The surface that this 69-residue minibinder covered on its target, a SnoaL-like domain protein from Gimesia aquarii, consisted mostly of β-strands, with a few loop residues alongside. It offered a patch of hydrophobic side chains, a cluster of histidines and several charged groups.

Target sequence: MTHQLNEMLDTLSKIDISNLDACKECFSPDLIWHYENAELPEQRGEVHGVEGLNLFFQRVLNTQNYSLNVEVIHAHPVGDELLLMHTRNRTSWCRREVEFDVALIWRFEGSRVVEVWDVPAVTSGMRILSDNSSEKSHTNTLGTNASKHCK

Starting binder sequence: MSEKEKEEAKKLLEEVQEEAKKAKNIHQAAYLYVKAELILEKYPDAVNVTIKFEYKEGRLSLYIIIIER

Here is the predicted structure of the unmutated complex.
Amino acid sequence: MTHQLNEMLDTLSKIDISNLDACKECFSPDLIWHYENAELPEQRGEVHGVEGLNLFFQRVLNTQNYSLNVEVIHAHPVGDELLLMHTRNRTSWCRREVEFDVALIWRFEGSRVVEVWDVPAVTSGMRILSDNSSEKSHTNTLGTNASKHCK
Amino acid sequence: MSEKEKEEAKKLLEEVQEEAKKAKNIHQAAYLYVKAELILEKYPDAVNVTIKFEYKEGRLSLYIIIIER
């Protein structure tokens, strides 16, 4: 086990996505966080710096009623700079419990995260674990103004 | 595990392997890795594979090696 890998794992153990301001030292000031959707390429973006990333995750977690649970399935060091990670996320969204898989690539310089690719596999891996939002019978009244908001 | 399920798993993994040869950027490789893992989870004893990675000059390459018995 290389010294670099031990530093990677130590850094990741300190990261709390619900409070990134408390773990700023885990990140480069030049941090870039990419979120990519390989199946919907138009839904991609970048967040620069830990302050911006904290605001981004606060918004995301708020829409999920802070129910996000992340389980690491596999983590693979690749070369001296990368940690490739497969996670399984569970969250509450629109009165549904959903589960989906994510590919994450963490790039390090020393003990600091400098770049991340956050690649959800939602179309091919999303599972509905419970659904309290469904109607008990089919009706044509389902199409209300409540469109794509939580129902 | 039926022979039908073994053939389906092999076909799906070979498709991922072909896509991996064409992947040009790091997020495509990461996505294909998880896709392969999901196939293996769906068909847990159907095929025996090794998944290997190479990171060189800013490129991540993914290799899926189907192991014969």
């Amino acid at each position: 086990m290389t010294h670099q890998l031990n530093e990677m794992l130590d850094t990741l153990s300190k990261i709390d996505i619900s409070n990134l301001d408390a773990c700023k030292e885990c990140f480069s000031p030049d941090l870039i966080w990419h979120y990519e959707n390989a199946e919907l390429p138009e839904q991609r973006g970048e967040v620069h710096g830990v302050e911006g990333l904290n605001l981004f995750f606060q918004r995301v977690l708020n829409t999920q009623n802070y129910s996000l649970n992340v389980e690491v399935i596999h983590a693979h060091p690749v070369g001296d700079e990368l940690l490739l990670m497969h996670t399984r996320n569970r969250t509450s969204w629109c009165r549904r419990e959903v589960e989906f898989d994510v590919a994450l690539i963490w790039r390090f310089e020393g003990s600091r995260v400098v770049e991340v690719w956050d690649v959800p596999a939602v179309t091919s891996g999303m599972r509905i674990l419970s659904d309290n939002s469904s109607e008990k019978s089919h009706t044509n009244t389902l199409g209300t103004n409540a469109s794509k908001h939580c129902k | 595990m039926s022979e039908k399920e073994k053939e389906e798993a092999k076909k799906l993994l070979e498709e991922v392997q072909e896509e991996a040869k064409k992947a040009k950027n790091i997020h495509q490789a990461a996505y294909l890795y998880v896709k392969a893992e999901l196939i293996l989870e769906k068909y847990p004893d159907a095929v025996n594979v090794t998944i290997k990675f190479e990171y060189k000059e800013g490129r991540l390459s993914l290799y899926i090696i189907i192991i014969e018995r």

The binder's second helix made most of the initial contacts. Its I26, A30 and V34 lay against a stretch formed by target W117, I105, A103 and H86, its Y33 and E37 met target H76 and H74, and its E41 formed a salt bridge with target R88. From the binder's strands, F53, Y55 and L60 gathered around target V78.

Every structure and every effect on binding described here came from computation, not experiment. Each trial was built on and compared with the baseline, meaning the best design up to that point.

## Trial 1: Y55->M

The predicted binding outlook for Y55->M was negative. In the binder's first strand, the tyrosine had spanned target V78, E81 and L82, whereas methionine reached only L82. A broad aromatic ring probably covered this patch better than a narrow, flexible chain could. The starting design remained the baseline.

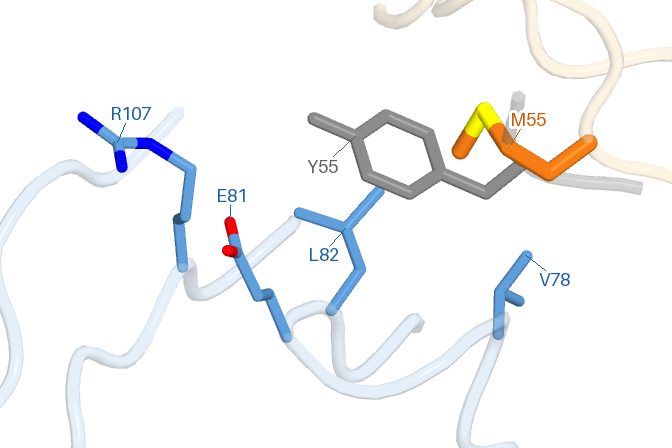
Y55->M, with the old side chain in gray, the new one in orange, and target V78, E81, L82 and R107 in blue. In every panel, a dashed line is a polar contact in that particular model; a bond that most other predictions lack is treated as absent in the text.

## Trial 2: V34->I

No appreciable effect on affinity was expected from V34->I. Isoleucine kept this helix position against target H86 and A103 and added V102, while binder H27 and A30 also gained contacts. The site seemed to have room for another methyl group, but touching more of the target brought no clear benefit, and valine stayed.

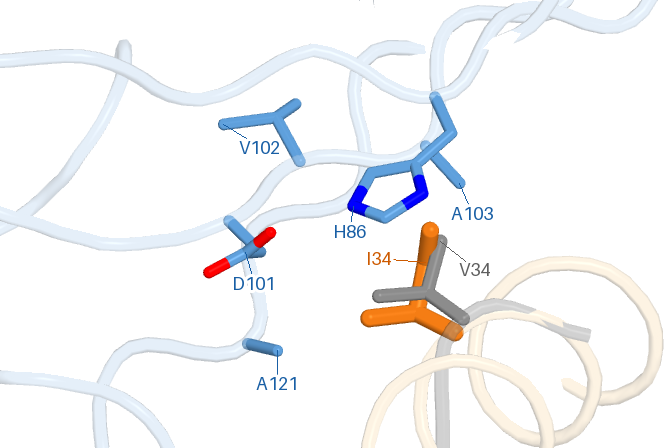
V34->I beside target H86, V102 and A103.

## Trial 3: E37->R and L38->E

Together, E37->R and L38->E left the binder's modelled hold on the target far looser than the baseline's. Arginine retained the contact with target H74 and added H86. At binder position 38, leucine had rested against target D101, and glutamate now put a negative charge beside that aspartate. Repulsion may have outweighed a new hydrogen bond to target S124, although the arginine could also have been responsible. Neither mutation was kept.

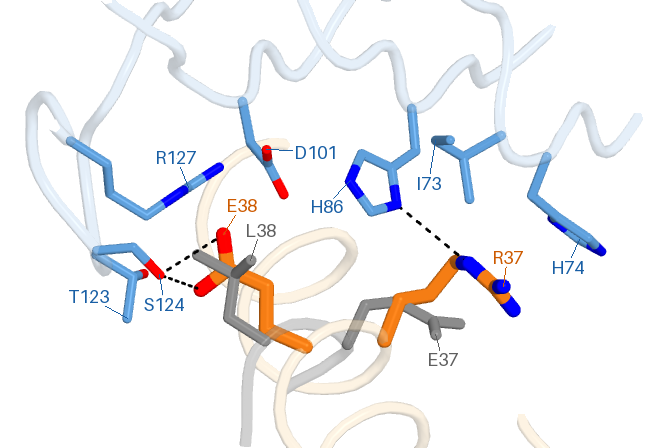
E37->R and L38->E among target H74, H86, D101, T123 and S124.

## Trial 4: A30->L

With A30->L introduced, predicted affinity fell sharply. Alanine, on the helix face turned toward the target's strands, had touched target I105. Leucine reached L84, A103 and V119 as well, but binder Y31 lost its hydrogen bond to target E39, and binder L38 parted from target D101. The larger side chain probably crowded a close fit, however well its chemistry matched the surroundings. Alanine was retained.

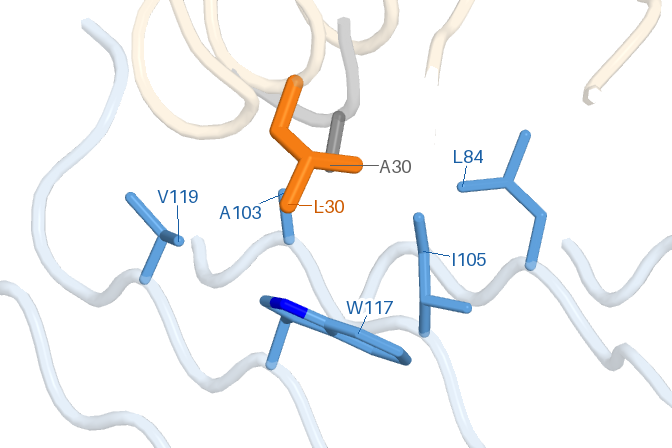
A30->L facing target L84, A103, I105 and V119.

## Trial 5: H27->N and Y33->N

Swapping in H27->N and Y33->N was predicted to give a weaker binder. N27 gained a hydrogen bond to target E36 and a contact with W117. N33, however, only grazed target H76, where tyrosine had hydrogen-bonded to it and packed against both H76 and L84. Losing that coverage was the likelier cost, though the two helix mutations were not separated. Both were dropped.

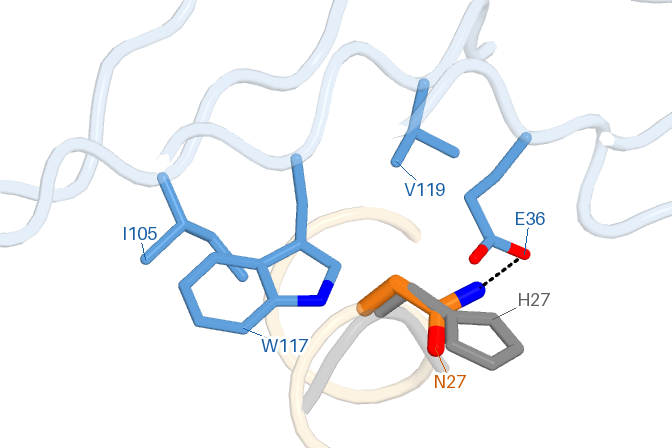
H27->N near target E36 and W117.

## Trial 6: L38->N and L60->M

For L38->N with L60->M, the computed outlook for binding was unfavorable. Asparagine replaced leucine's packing against target D101 with glancing contacts around it. In the binder's second strand, methionine met target I105 instead of V78. Either loss of leucine packing could have mattered, and the baseline stood.

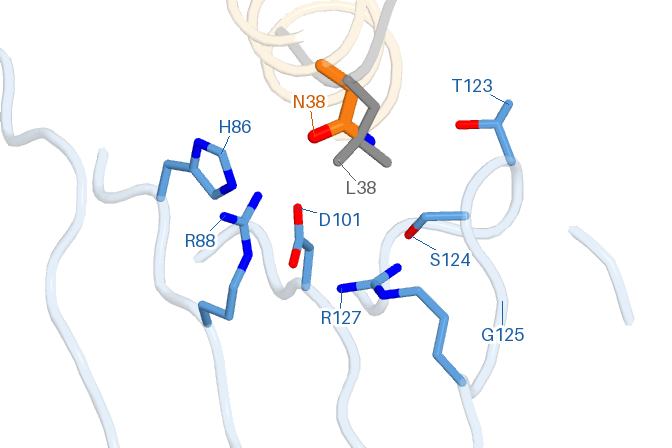
L38->N with target H86, R88, D101, T123 and S124.

## Trial 7: Q28->E

The predicted effect of Q28->E on affinity was beneficial. Neither glutamine nor glutamate at this helix position made a lasting contact with the target, and binder Y31 lost its hydrogen bond to target E39, so the contacts did not explain the gain. An added charge can act at a distance or within the binder itself, but that remained conjecture. The design carrying E28 became the baseline.

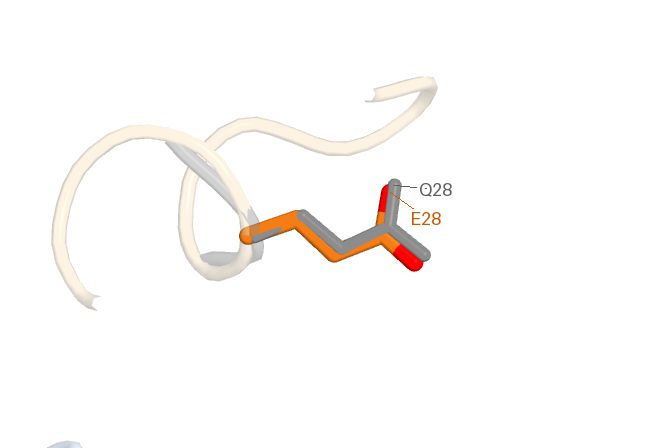
Q28->E, with no target residue near enough to be drawn.

## Trial 8: Y33->L and L60->N

Y33->L and L60->N loosened the binder's computed grip relative to the new baseline. L33 still lay against target H76 and L84, but had no hydroxyl to hydrogen-bond with H76. The polar N60 gave up target V78, and binder Y55 lost touch with target E81. The missing hydrogen bond and the lost packing were both plausible causes. The pair was discarded.

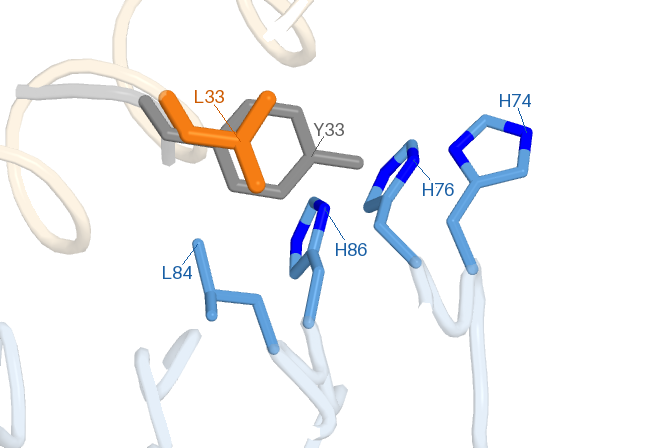
Y33->L next to target H76 and L84.

## Trial 9: Y31->F and E37->V

Once Y31->F and E37->V were in place, modelled affinity dropped. Phenylalanine preserved the ring's contacts with target V119 and A121, while valine exchanged target H74 for H86. Removing a carboxylate from beside the histidines looked the more consequential change, although neither helix mutation was tried alone. The baseline was unchanged.

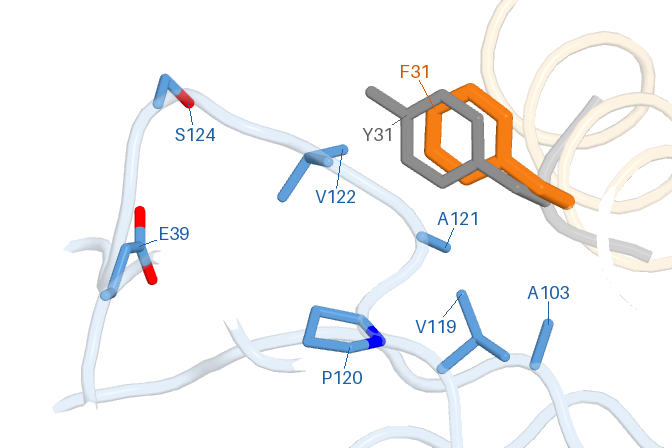
Y31->F with target E39, V119, A121 and V122.

## Trial 10: A30->L and E54->Q

Bringing in A30->L and E54->Q was expected to weaken binding greatly. Leucine again spread from target I105 onto L84, A103 and V119. In the binder's first strand, E54 had merely brushed target V78, and glutamine made no persistent contact. Since A30->L alone had fared so poorly in trial 4, it was the likely cause. Neither mutation was carried forward.

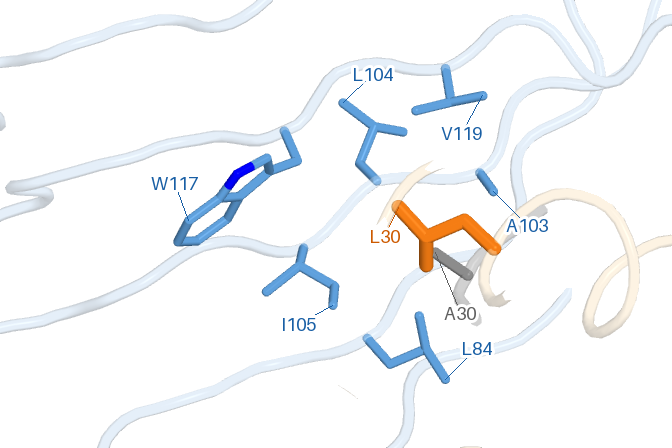
A30->L among target L84, A103, I105 and V119.

## Trial 11: A30->L

On its own in the E28 baseline, A30->L had a strongly negative predicted outlook for binding. Leucine contacted target A103, L104, I105, W117 and V119, while binder I26 lost its place against target I105. The large setback therefore did not require E54->Q. It again suggested that bulk here disturbed the seating of the helix, and leucine was rejected.

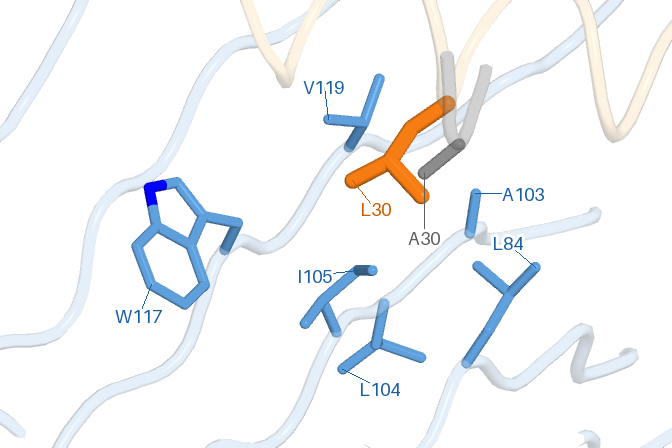
A30->L with target A103, L104, I105, W117 and V119.

## Trial 12: I26->L

I26->L was computed to have little effect on affinity. Both isomers packed against target I105 and W117, suggesting that this hydrophobic patch accepted either branching pattern. Hydrogen bonds appeared from binder Y31 to target E39 and from binder Y55 to target E81 without evident reward. Isoleucine stayed.

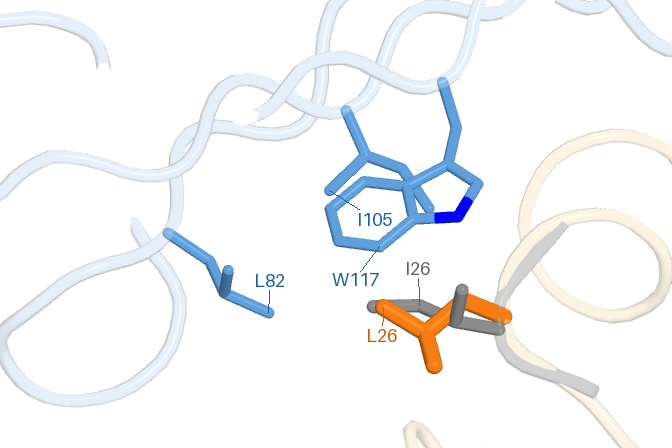
I26->L beside target L82, I105 and W117.

## Trial 13: F53->M

F53->M left the predicted hold on the target about as it was. From the binder's first strand, methionine reached the same target residues as phenylalanine: H76, V78 and L84. An aromatic ring seemed dispensable here as long as a nonpolar side chain covered all three. The baseline did not change.

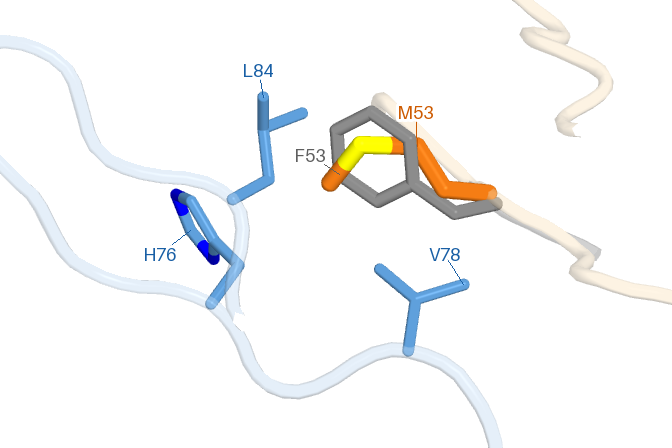
F53->M facing target H76, V78 and L84.

## Trial 14: A30->G and F53->L

With A30->G and F53->L introduced, predicted affinity rose. Glycine only skimmed target L84, A103 and I105, while leucine maintained the packing on target H76, V78 and L84. Glycine usually costs a helix some stability, but it may have let this one settle more comfortably, consistent with the poor showing of leucine at position 30. L53 might equally have fitted its patch better. Both mutations joined E28 in the baseline, with their separate contributions unknown.

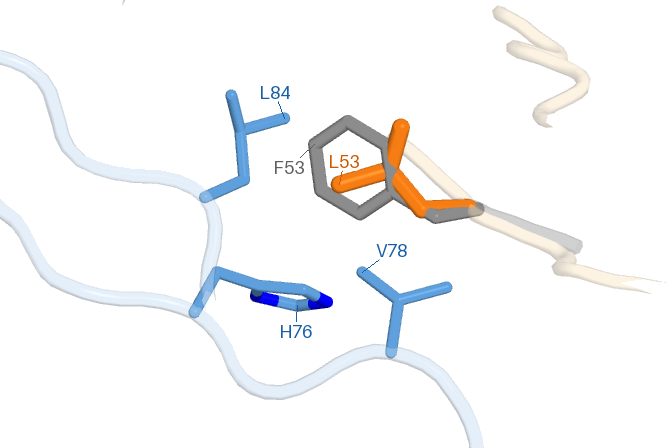
F53->L facing target H76, V78 and L84.

## Trial 15: H27->E

Substituting H27->E was predicted to give about as good a binder as before. Histidine had leaned on target E36. Glutamate kept that contact and added target W117 and V119, but placed two negative charges close together. Extra packing and repulsion may have offset each other, and histidine was retained.

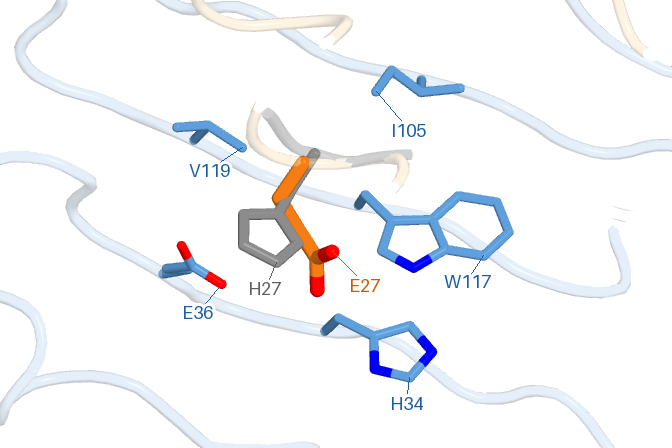
H27->E near target E36, W117 and V119.

## Trial 16: I26->V and L38->P

The modelled binding outlook for I26->V with L38->P was much worse. Valine still reached target I105 and W117. Proline, however, lost leucine's contacts with target H86 and D101, and the salt bridge from binder E41 to target R88 disappeared. Proline lacks the backbone NH needed for helical hydrogen bonding, so a distorted helix was a reasonable suspicion, though valine's share was not isolated. Both were set aside.

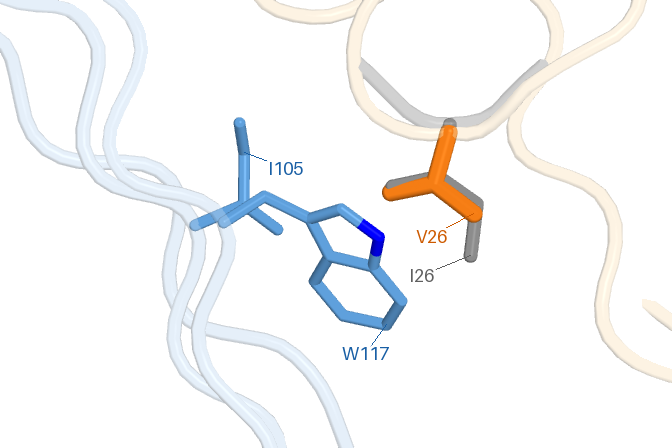
I26->V beside target I105 and W117.

## Trial 17: E37->D

The computed effect of E37->D on affinity was favorable. In the baseline, glutamate had packed against and hydrogen-bonded to target H74 alone. Aspartate, one methylene shorter, did both with H74 and H86. The shorter chain apparently held the same charge where two histidines could share it, and it may have lost less flexibility on binding. D37 entered the baseline.

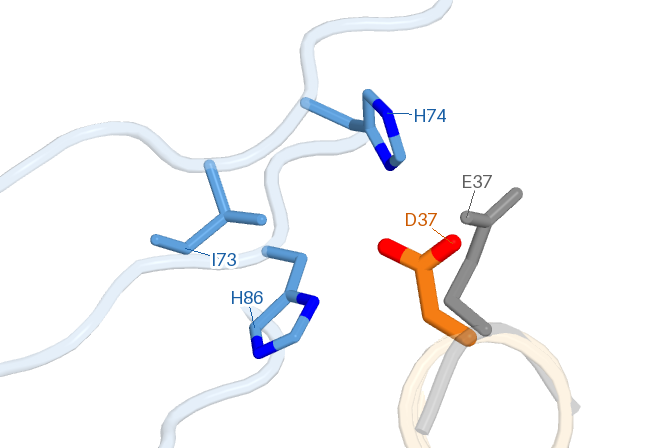
E37->D with target I73, H74 and H86.

## Trial 18: H27->Q

H27->Q left the binder's expected grip essentially unchanged. Glutamine kept the contact with target W117 and traded E36 for V119, apparently an even exchange. As in trial 15, this helix position tolerated another polar side chain, and histidine stayed.

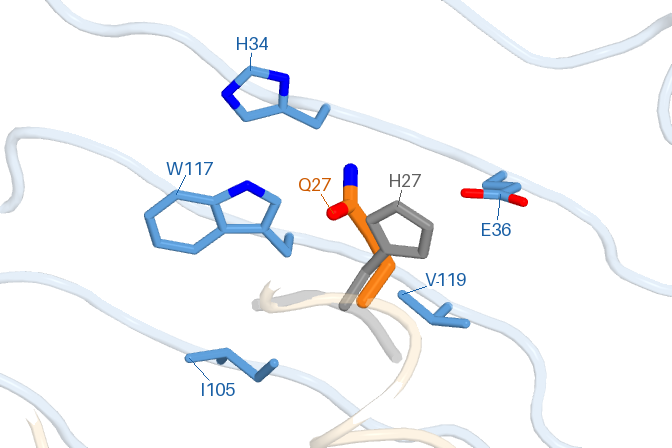
H27->Q near target E36, W117 and V119.

## The resulting design

The best design overall came from trial 17 and carried Q28->E, A30->G, E37->D and F53->L. It was predicted to bind far better than the starting design, and its interface was modelled with confidence.

Final binder sequence: MSEKEKEEAKKLLEEVQEEAKKAKNIHEAGYLYVKADLILEKYPDAVNVTIKLEYKEGRLSLYIIIIER

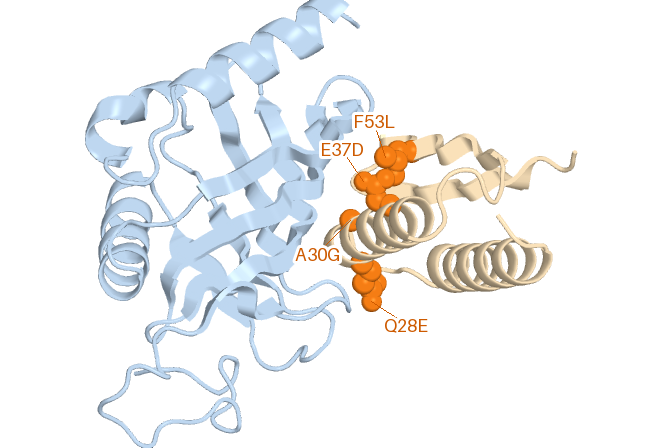
The whole final complex, with the target in pale blue, the binder in pale orange and the side chains that differ from the start as orange spheres.

## What this target wanted from a binder

The predictions favored a helix laid across the target's strands with a very small residue at binder position 30. Around it they favored aliphatic side chains: isoleucine or leucine at 26 for target I105 and W117, valine or isoleucine at 34 for target H86 and A103, and leucine at 38 beside target H86. Binder Y33 covered target H76 and L84, and binder Y31 met the target loop residues A38 and V122. The polar anchors were aspartate at 37, bridging target H74 and H86, and glutamate at 41, which paired with target R88 but was never varied. Position 27 accepted histidine, glutamate or glutamine, and glutamate was preferred at 28 despite having no steady partner.

On the binder's strands, the predictions favored covering target V78 and its neighbors with a nonpolar residue at 53, tyrosine at 55 and leucine at 60. The clearest things to avoid were leucine at 30 and methionine at 55. Paired mutations also argued, less directly, against glutamate, asparagine or proline at 38, against arginine or valine at 37, and against replacing Y33 or L60. A side chain's size and placement appeared to matter more than how much of the target it touched.